# Shaping a nanobody against a gas vesicle protein

The starting design is a 118-residue nanobody directed at a gas vesicle protein from Pseudomonadota. All structures and outcomes here are computed predictions, untested by experiment.

Target sequence: MIVPNKVTSLDDSVIGKICHLIVEDVEEIAVSELLDLRLKKFVDIGEFILALDVLYSLGRIELDVKRELVRYVD

Starting nanobody: EVQLVESGGGLVQPGGSLTLSCAASGFSVSNYAMAWYRQAPGKKRELVAGVFRRGMTLYMDSVKGRFTISRDNAKNSVYLQMNSLRAEDTAVYYCAALVLRGGYYLYWGQGTLVTVSS

Here is the predicted structure of the unmutated complex.
Amino acid sequence: MIVPNKVTSLDDSVIGKICHLIVEDVEEIAVSELLDLRLKKFVDIGEFILALDVLYSLGRIELDVKRELVRYVD
Amino acid sequence: EVQLVESGGGLVQPGGSLTLSCAASGFSVSNYAMAWYRQAPGKKRELVAGVFRRGMTLYMDSVKGRFTISRDNAKNSVYLQMNSLRAEDTAVYYCAALVLRGGYYLYWGQGTLVTVSS
């Protein structure tokens, strides 16, 4: 059985936080480095993962899985 | 009905290995970022490893190099390979789907206990 667990409210939604994942003046950044820089803007690592996944779905980033990099799309 | 069922936990000696399995039903794991969380006695539940929809993985520092998360979309399953186990890895492990429905939600099962006996 699955027990749903809501960890944020609508006022603190993931969509409202995705801007925190955009790092100025870089073309790419390691996922682990981005996590270290921005984790405090999120409830936990899970929210960070969701926010990054939203950016990917919006076409704002590419993911280099082998190199574990986030690449920003202009 | 959405369901996540964890299995593969047990008692293991330090330095040993276990493979945890998570079978999903009622939804496709391919549509979600998936993760393993753990909760040790007296501690908060924490993310151990995550896998993005597109296959990228992320690990907490203390397990990096020892644990491997993987997904098998054809079997609708997620796995956690745990090697070089330590006493501090003792916890209940939960498979979770990370869900956005107006807010951030975790859907997880009942968990599977891993005990590493020193």

Residues are numbered sequentially along each chain, without an antibody numbering scheme.

The nanobody sits across the target helix running from Ile45 to Ser57. Its CDR2 loop lays Phe52, Met56 and Leu58 on a largely hydrophobic surface, while Arg53 and Arg54 make polar contacts. CDR3 contributes Leu98, Leu100, Tyr104 and Tyr105, and the framework adds Leu47 and Trp108.

Each candidate mutates the template, meaning the best nanobody so far, and is compared with it.

## 1. Leu98Phe + Tyr107Met

Leu98 rests against the target's Gly46, Ile49 and Leu50, while Tyr107 grazes its Ile2 and Val3. The candidate is predicted to underperform the template by a wide margin, and no reliable pose emerges. Phenylalanine may be too bulky against the helix, though the two effects cannot be separated.

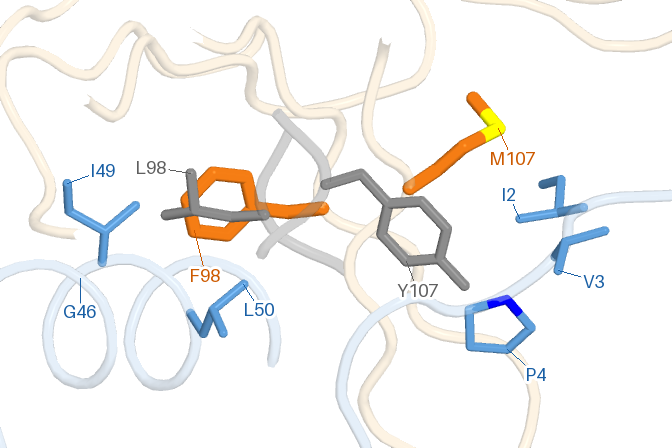
Leu98Phe + Tyr107Met, with old side chains gray, new ones orange and target residues blue, including Ile2, Val3, Gly46, Ile49 and Leu50. In every panel, a dashed line is a polar contact in that particular model; the discussion ignores those that don't recur across predictions.

## 2. Arg53His + Leu100Val

Arg53 forms a salt bridge with target Asp53 and a hydrogen bond to target Ser57. Leu100 touches the target's Val14 and Ile15. Carrying both mutations, the nanobody is expected to bind far more weakly, and it cannot be placed with confidence. Histidine, shorter and mostly neutral, would probably struggle to replace the salt bridge.

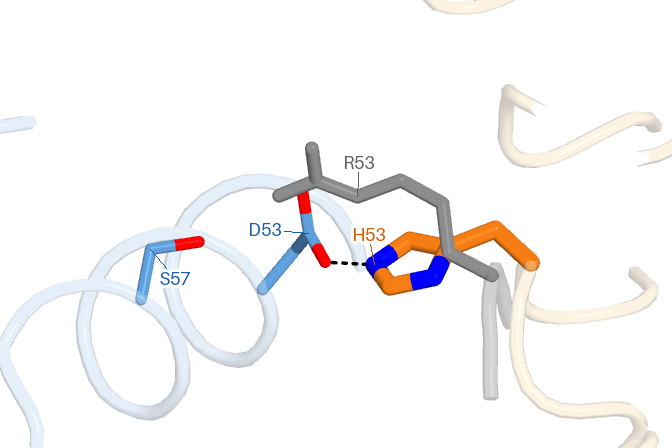
Arg53His beside target Asp53 and Ser57.

## 3. Arg53Thr + Tyr104Ile

This pair replaces the same arginine along with Tyr104, which lies against the target helix and hydrogen-bonds to the target's Asp44 and Glu47 backbone. Predicted binding falls sharply, leaving no dependable pose. Threonine lacks the charge and isoleucine lacks the ring and hydroxyl, so either could be responsible.

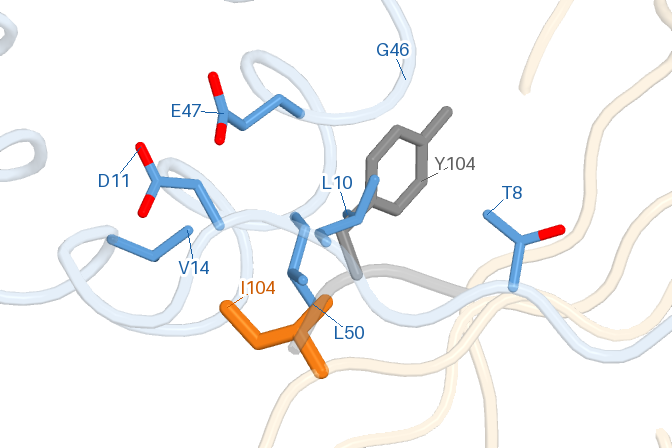
Tyr104Ile among target residues including Leu10, Gly46, Glu47 and Leu50.

## 4. Phe52Lys + Met56Tyr

Phe52 covers the target's Ile49, Leu52 and Asp53, and Met56 nestles among its Val31, Leu63, Val65 and Glu68. Modelling gives severely impaired binding and no trustworthy placement. Burying lysine's charge is probably costly, and a rigid tyrosine may not fit where flexible methionine does.

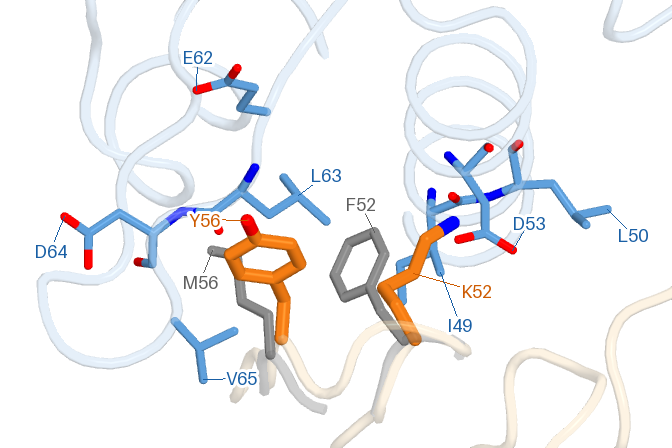
Phe52Lys + Met56Tyr laid onto the template's pose, near target Ile49, Asp53, Leu63 and Val65.

## 5. Tyr107Trp

Tyr107, which only brushes the target's Ile2 and Val3, receives a larger ring. This nanobody is predicted to engage the target about as tightly as the template. Tryptophan finds no lasting contact, which may explain the tie. The starting design remains the template.

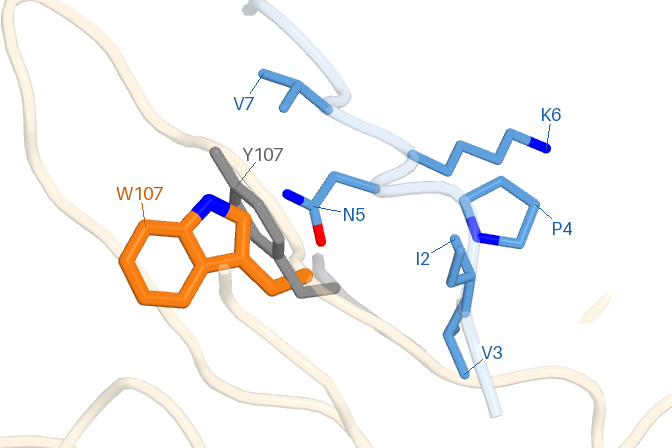
Tyr107Trp alongside target residues Ile2 through Val7.

## 6. Ala33Pro + Leu100Ala

Ala33, in CDR1, scarcely reaches the target's Ile49 and Asp53, while Leu100 leans on its Val14 and Ile15. The pair is predicted to outperform the template, and both mutations carry forward.

Pro33 packs against target Ile49, Leu50 and Asp53, and Ala100 also meets that leucine. Elsewhere, Trp108 gains a hydrogen bond to target Thr8, while Leu58 loses target Leu35. Proline may fill a gap and stiffen CDR1, and alanine may let CDR3 settle closer, but neither is tested alone.

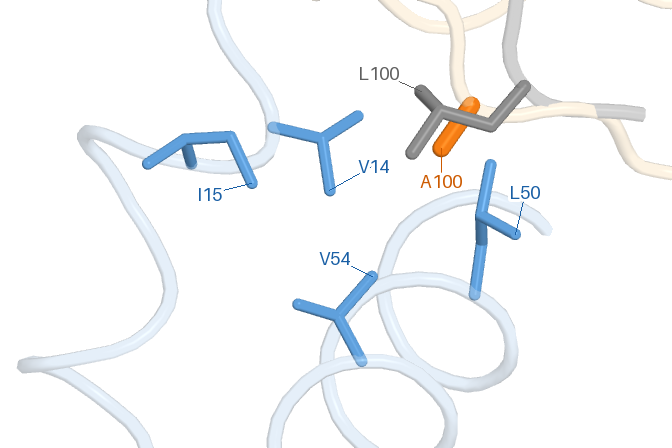
Leu100Ala with target Val14, Ile15, Leu50 and Val54.

## 7. Leu58Asp + Tyr107Arg

In the new template, Leu58 contacts the target's Val31, Phe48 and Ile49, and Tyr107 rests on its Val7. With these mutations, the nanobody is expected to be a far weaker binder, and its pose is unresolved. A carboxylate in a hydrophobic patch is a likely cause, although the arginine may contribute.

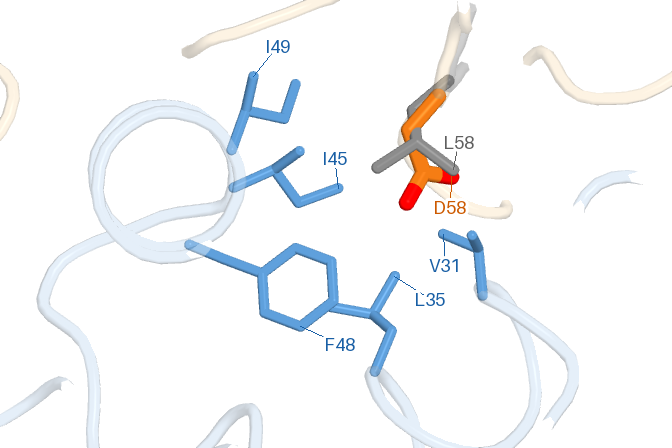
Leu58Asp facing target Val31, Leu35, Ile45, Phe48 and Ile49.

## 8. Arg54Ala

Arg54 hydrogen-bonds to target Tyr56 and lies against both that ring and target Leu63. Computed binding increases, making this candidate the template.

Ala54 still touches the tyrosine. Nearby, Phe52 gains packing against the target's Asp53 and Leu63, and Arg53 adds a backbone hydrogen bond to the same aspartate. Removing a long side chain seems to let CDR2 seat better, outweighing the lost hydrogen bond.

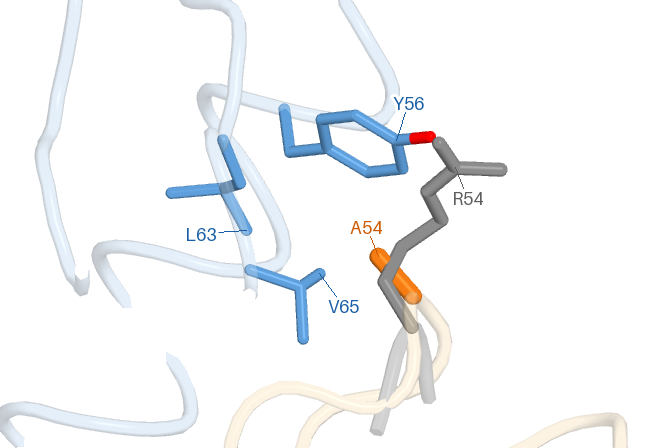
Arg54Ala near target Tyr56, Leu63 and Val65.

## 9. Met56Gly + Leu106Met

Met56 occupies the patch around target Val31, Leu63 and Val65. Leu106 pairs its backbone with target Thr8 and touches target Leu10. The candidate is predicted to underperform the template.

Gly56 merely skims target Val65, and Met106 hardly reaches target Asn5. Framework Leu4 also loses its backbone hydrogen bond to that asparagine. Both mutated sites give up packing, so both may share in the decline.

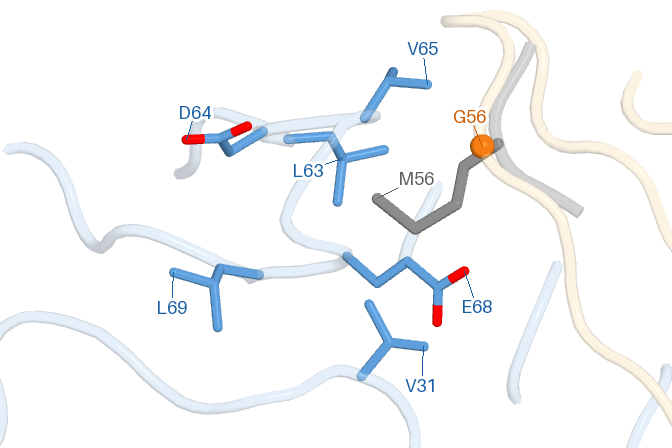
Met56Gly amid target residues including Val31, Leu63, Val65 and Glu68.

## 10. Ala54Gly + Leu106Gln

Ala54 sets its methyl group against target Tyr56, and Leu106 lies along the target's Thr8 and Leu10. Carrying this pair, the nanobody is predicted to be a weaker binder.

Gly54 keeps only glancing contacts. Gln106 hydrogen-bonds to target Asn5 and touches target Val7, while Tyr104 switches its backbone pairing from target Leu10 to Val7. The shifted strand pairing, the missing methyl or both may account for the loss.

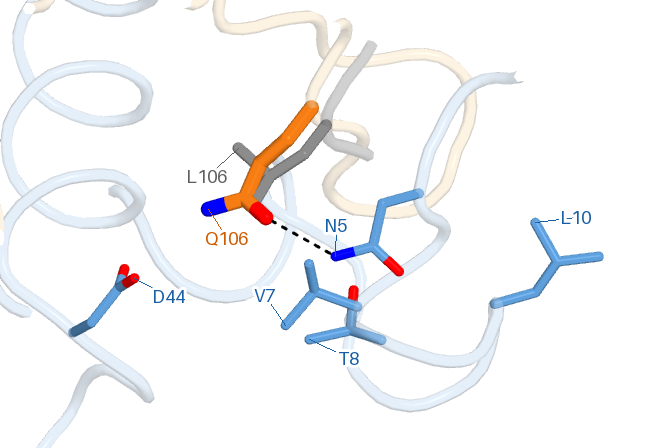
Leu106Gln with target Asn5, Val7, Thr8, Leu10 and Asp44.

## 11. Leu106Pro

Leu106 now changes alone, from its place beside target Thr8 and Leu10. Predicted binding is essentially unchanged, and the template stays.

The pose shifts, Pro106 has no stable partner, and Phe52 and Leu98 each lose some packing. Proline lacks the backbone NH used in strand pairing, and the contacts do not explain why it is tolerated.

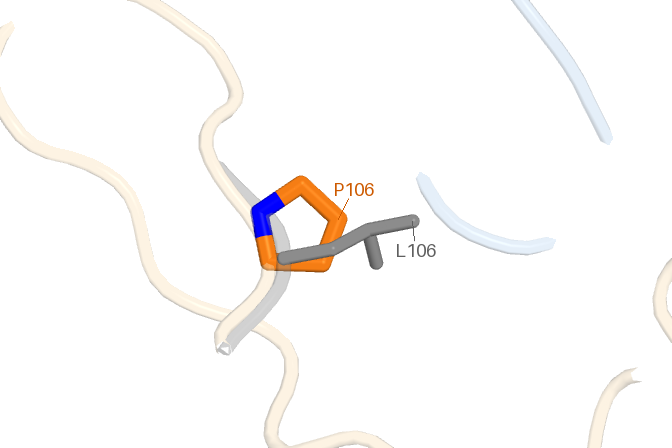
Leu106Pro with the template laid onto the new pose and no target residue close enough to draw.

## 12. Phe52Met + Leu98Phe

Phe52 spans the target's Ile49, Leu52, Asp53 and Leu63, while Leu98 meets its Gly46, Ile49 and Leu50. Modelling indicates greatly impaired binding.

Both replacements still reach the helix, and Phe98 adds target Leu10, but neither retains target Ile49. Hydrogen bonds from Tyr37 to target Asp44 and from the Arg53 backbone to target Asp53 also disappear. This surface appears to need particular shapes as well as hydrophobicity.

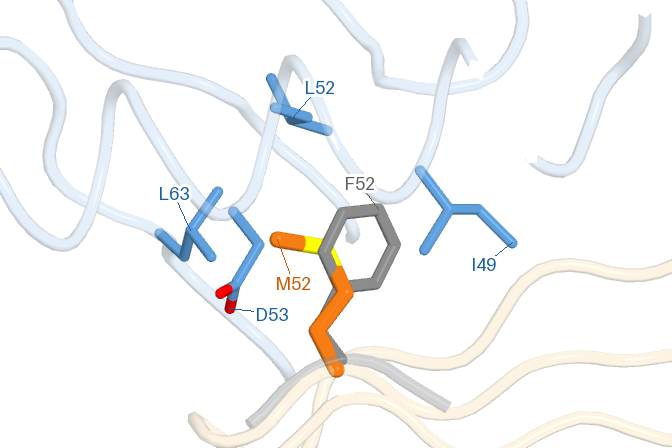
Phe52Met against target Ile49, Leu52, Asp53 and Leu63.

## 13. Gly102His

Gly102, in CDR3, shares a backbone hydrogen bond with target Val14. The mutant is expected to engage the target about as tightly as the template, which is retained. His102 loses that bond and only grazes target Asp12, suggesting that the bond is dispensable.

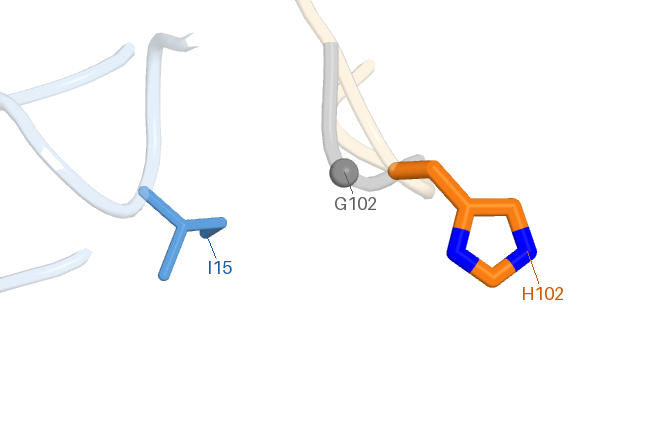
Gly102His near target Ile15.

## 14. Pro33Ala + Ala54Gly

Pro33 sits on the target's Leu50 and Asp53, and Ala54 on its Tyr56. This pair is predicted to fall short of the template.

Ala33 keeps only the aspartate, and Gly54 makes faint contacts. Tyr37 loses its hydrogen bond to target Asp44, and Leu58 leaves target Val31. Trimming both side chains probably loosens the fit, though their shares are unknown.

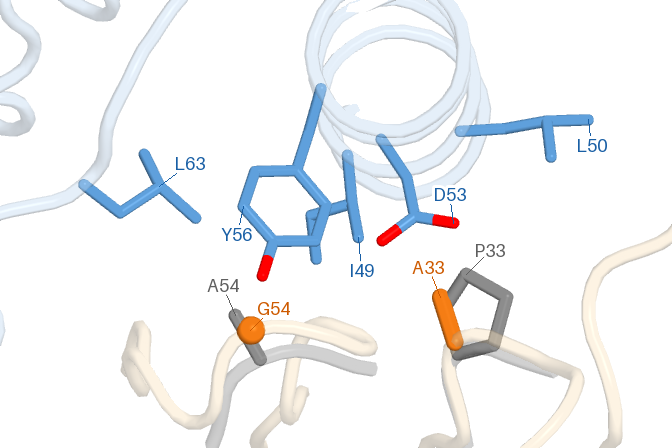
Pro33Ala + Ala54Gly with target Ile49, Leu50, Asp53, Tyr56 and Leu63.

## 15. Leu106Ala

Alanine shortens Leu106, the partner of target Thr8 and Leu10. With this mutation, the nanobody is expected to bind more weakly than the template.

Ala106 holds no steady contact, and neither Leu4's bond to target Asn5 nor Trp108's packing against target Lys6 survives. Leucine may help secure the target strand in this pose, although proline's tie in a shifted pose suggests it is not essential.

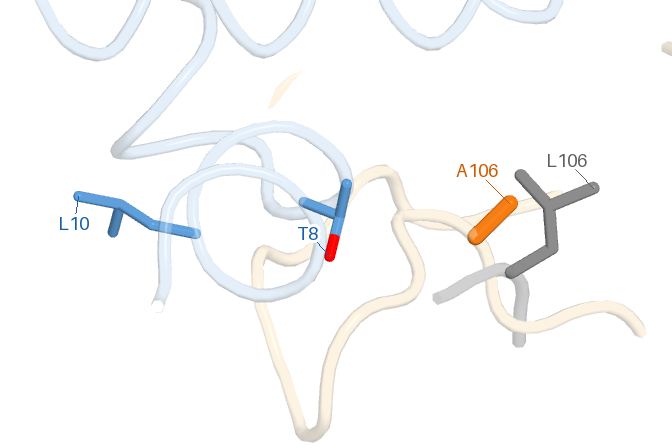
Leu106Ala beside target Thr8 and Leu10.

## 16. Phe52Val + Gly55Tyr

Phe52 bridges the target helix and target Leu63, while Gly55 just brushes target Val65. Computed binding decreases.

Val52 only skims the ring's former partners, Tyr55 makes no more contact than glycine did, and Tyr37 loses its bond to target Asp44. Valine is probably too short, with the tyrosine offering nothing in return.

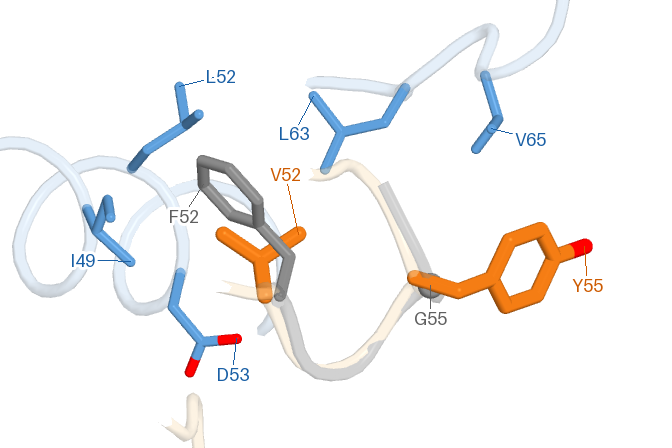
Phe52Val + Gly55Tyr near target Ile49, Leu52, Asp53, Leu63 and Val65.

## The best design

Candidate 8, carrying Ala33Pro + Arg54Ala + Leu100Ala, ranks best overall. It is predicted to bind far better than the starting design, with moderate confidence in the modelled interface.

Final sequence: EVQLVESGGGLVQPGGSLTLSCAASGFSVSNYPMAWYRQAPGKKRELVAGVFRAGMTLYMDSVKGRFTISRDNAKNSVYLQMNSLRAEDTAVYYCAALVARGGYYLYWGQGTLVTVSS

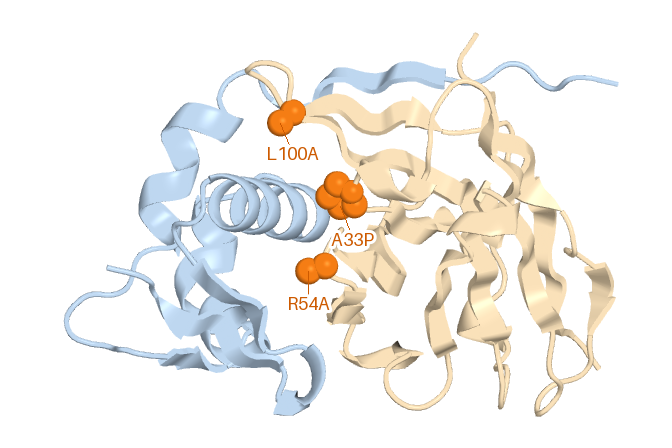
The final complex, with the target pale blue, the nanobody pale orange and the Ala33Pro, Arg54Ala and Leu100Ala side chains as orange spheres.

## What this target wants

The predictions favor closely fitted hydrophobic side chains around the target's Ile49 and neighboring Val31 and Leu63: an aromatic Phe52, a flexible Met56, and leucines at 58 and 98. Polar anchors flank this core, with Arg53 meeting the target's Asp53 and Ser57, and Tyr37 and Tyr104 hydrogen-bonding to its Asp44. Support for these choices comes from modelled contacts and paired mutations, so individual contributions remain uncertain.

Around the core, the predictions prefer compact residues: alanine at binder position 54, and Pro33 together with Ala100. Tyr104, Leu106 and Trp108 pair their backbones with the target's N-terminal strand, where leucine at 106 fares better than alanine.

The changes to avoid, by these predictions, are putting charge into the hydrophobic core, reshaping its side chains, removing the polar anchors and trimming CDR2 contacts down to glycine. Extra bulk at binder positions 102 and 107 brings no computed gain.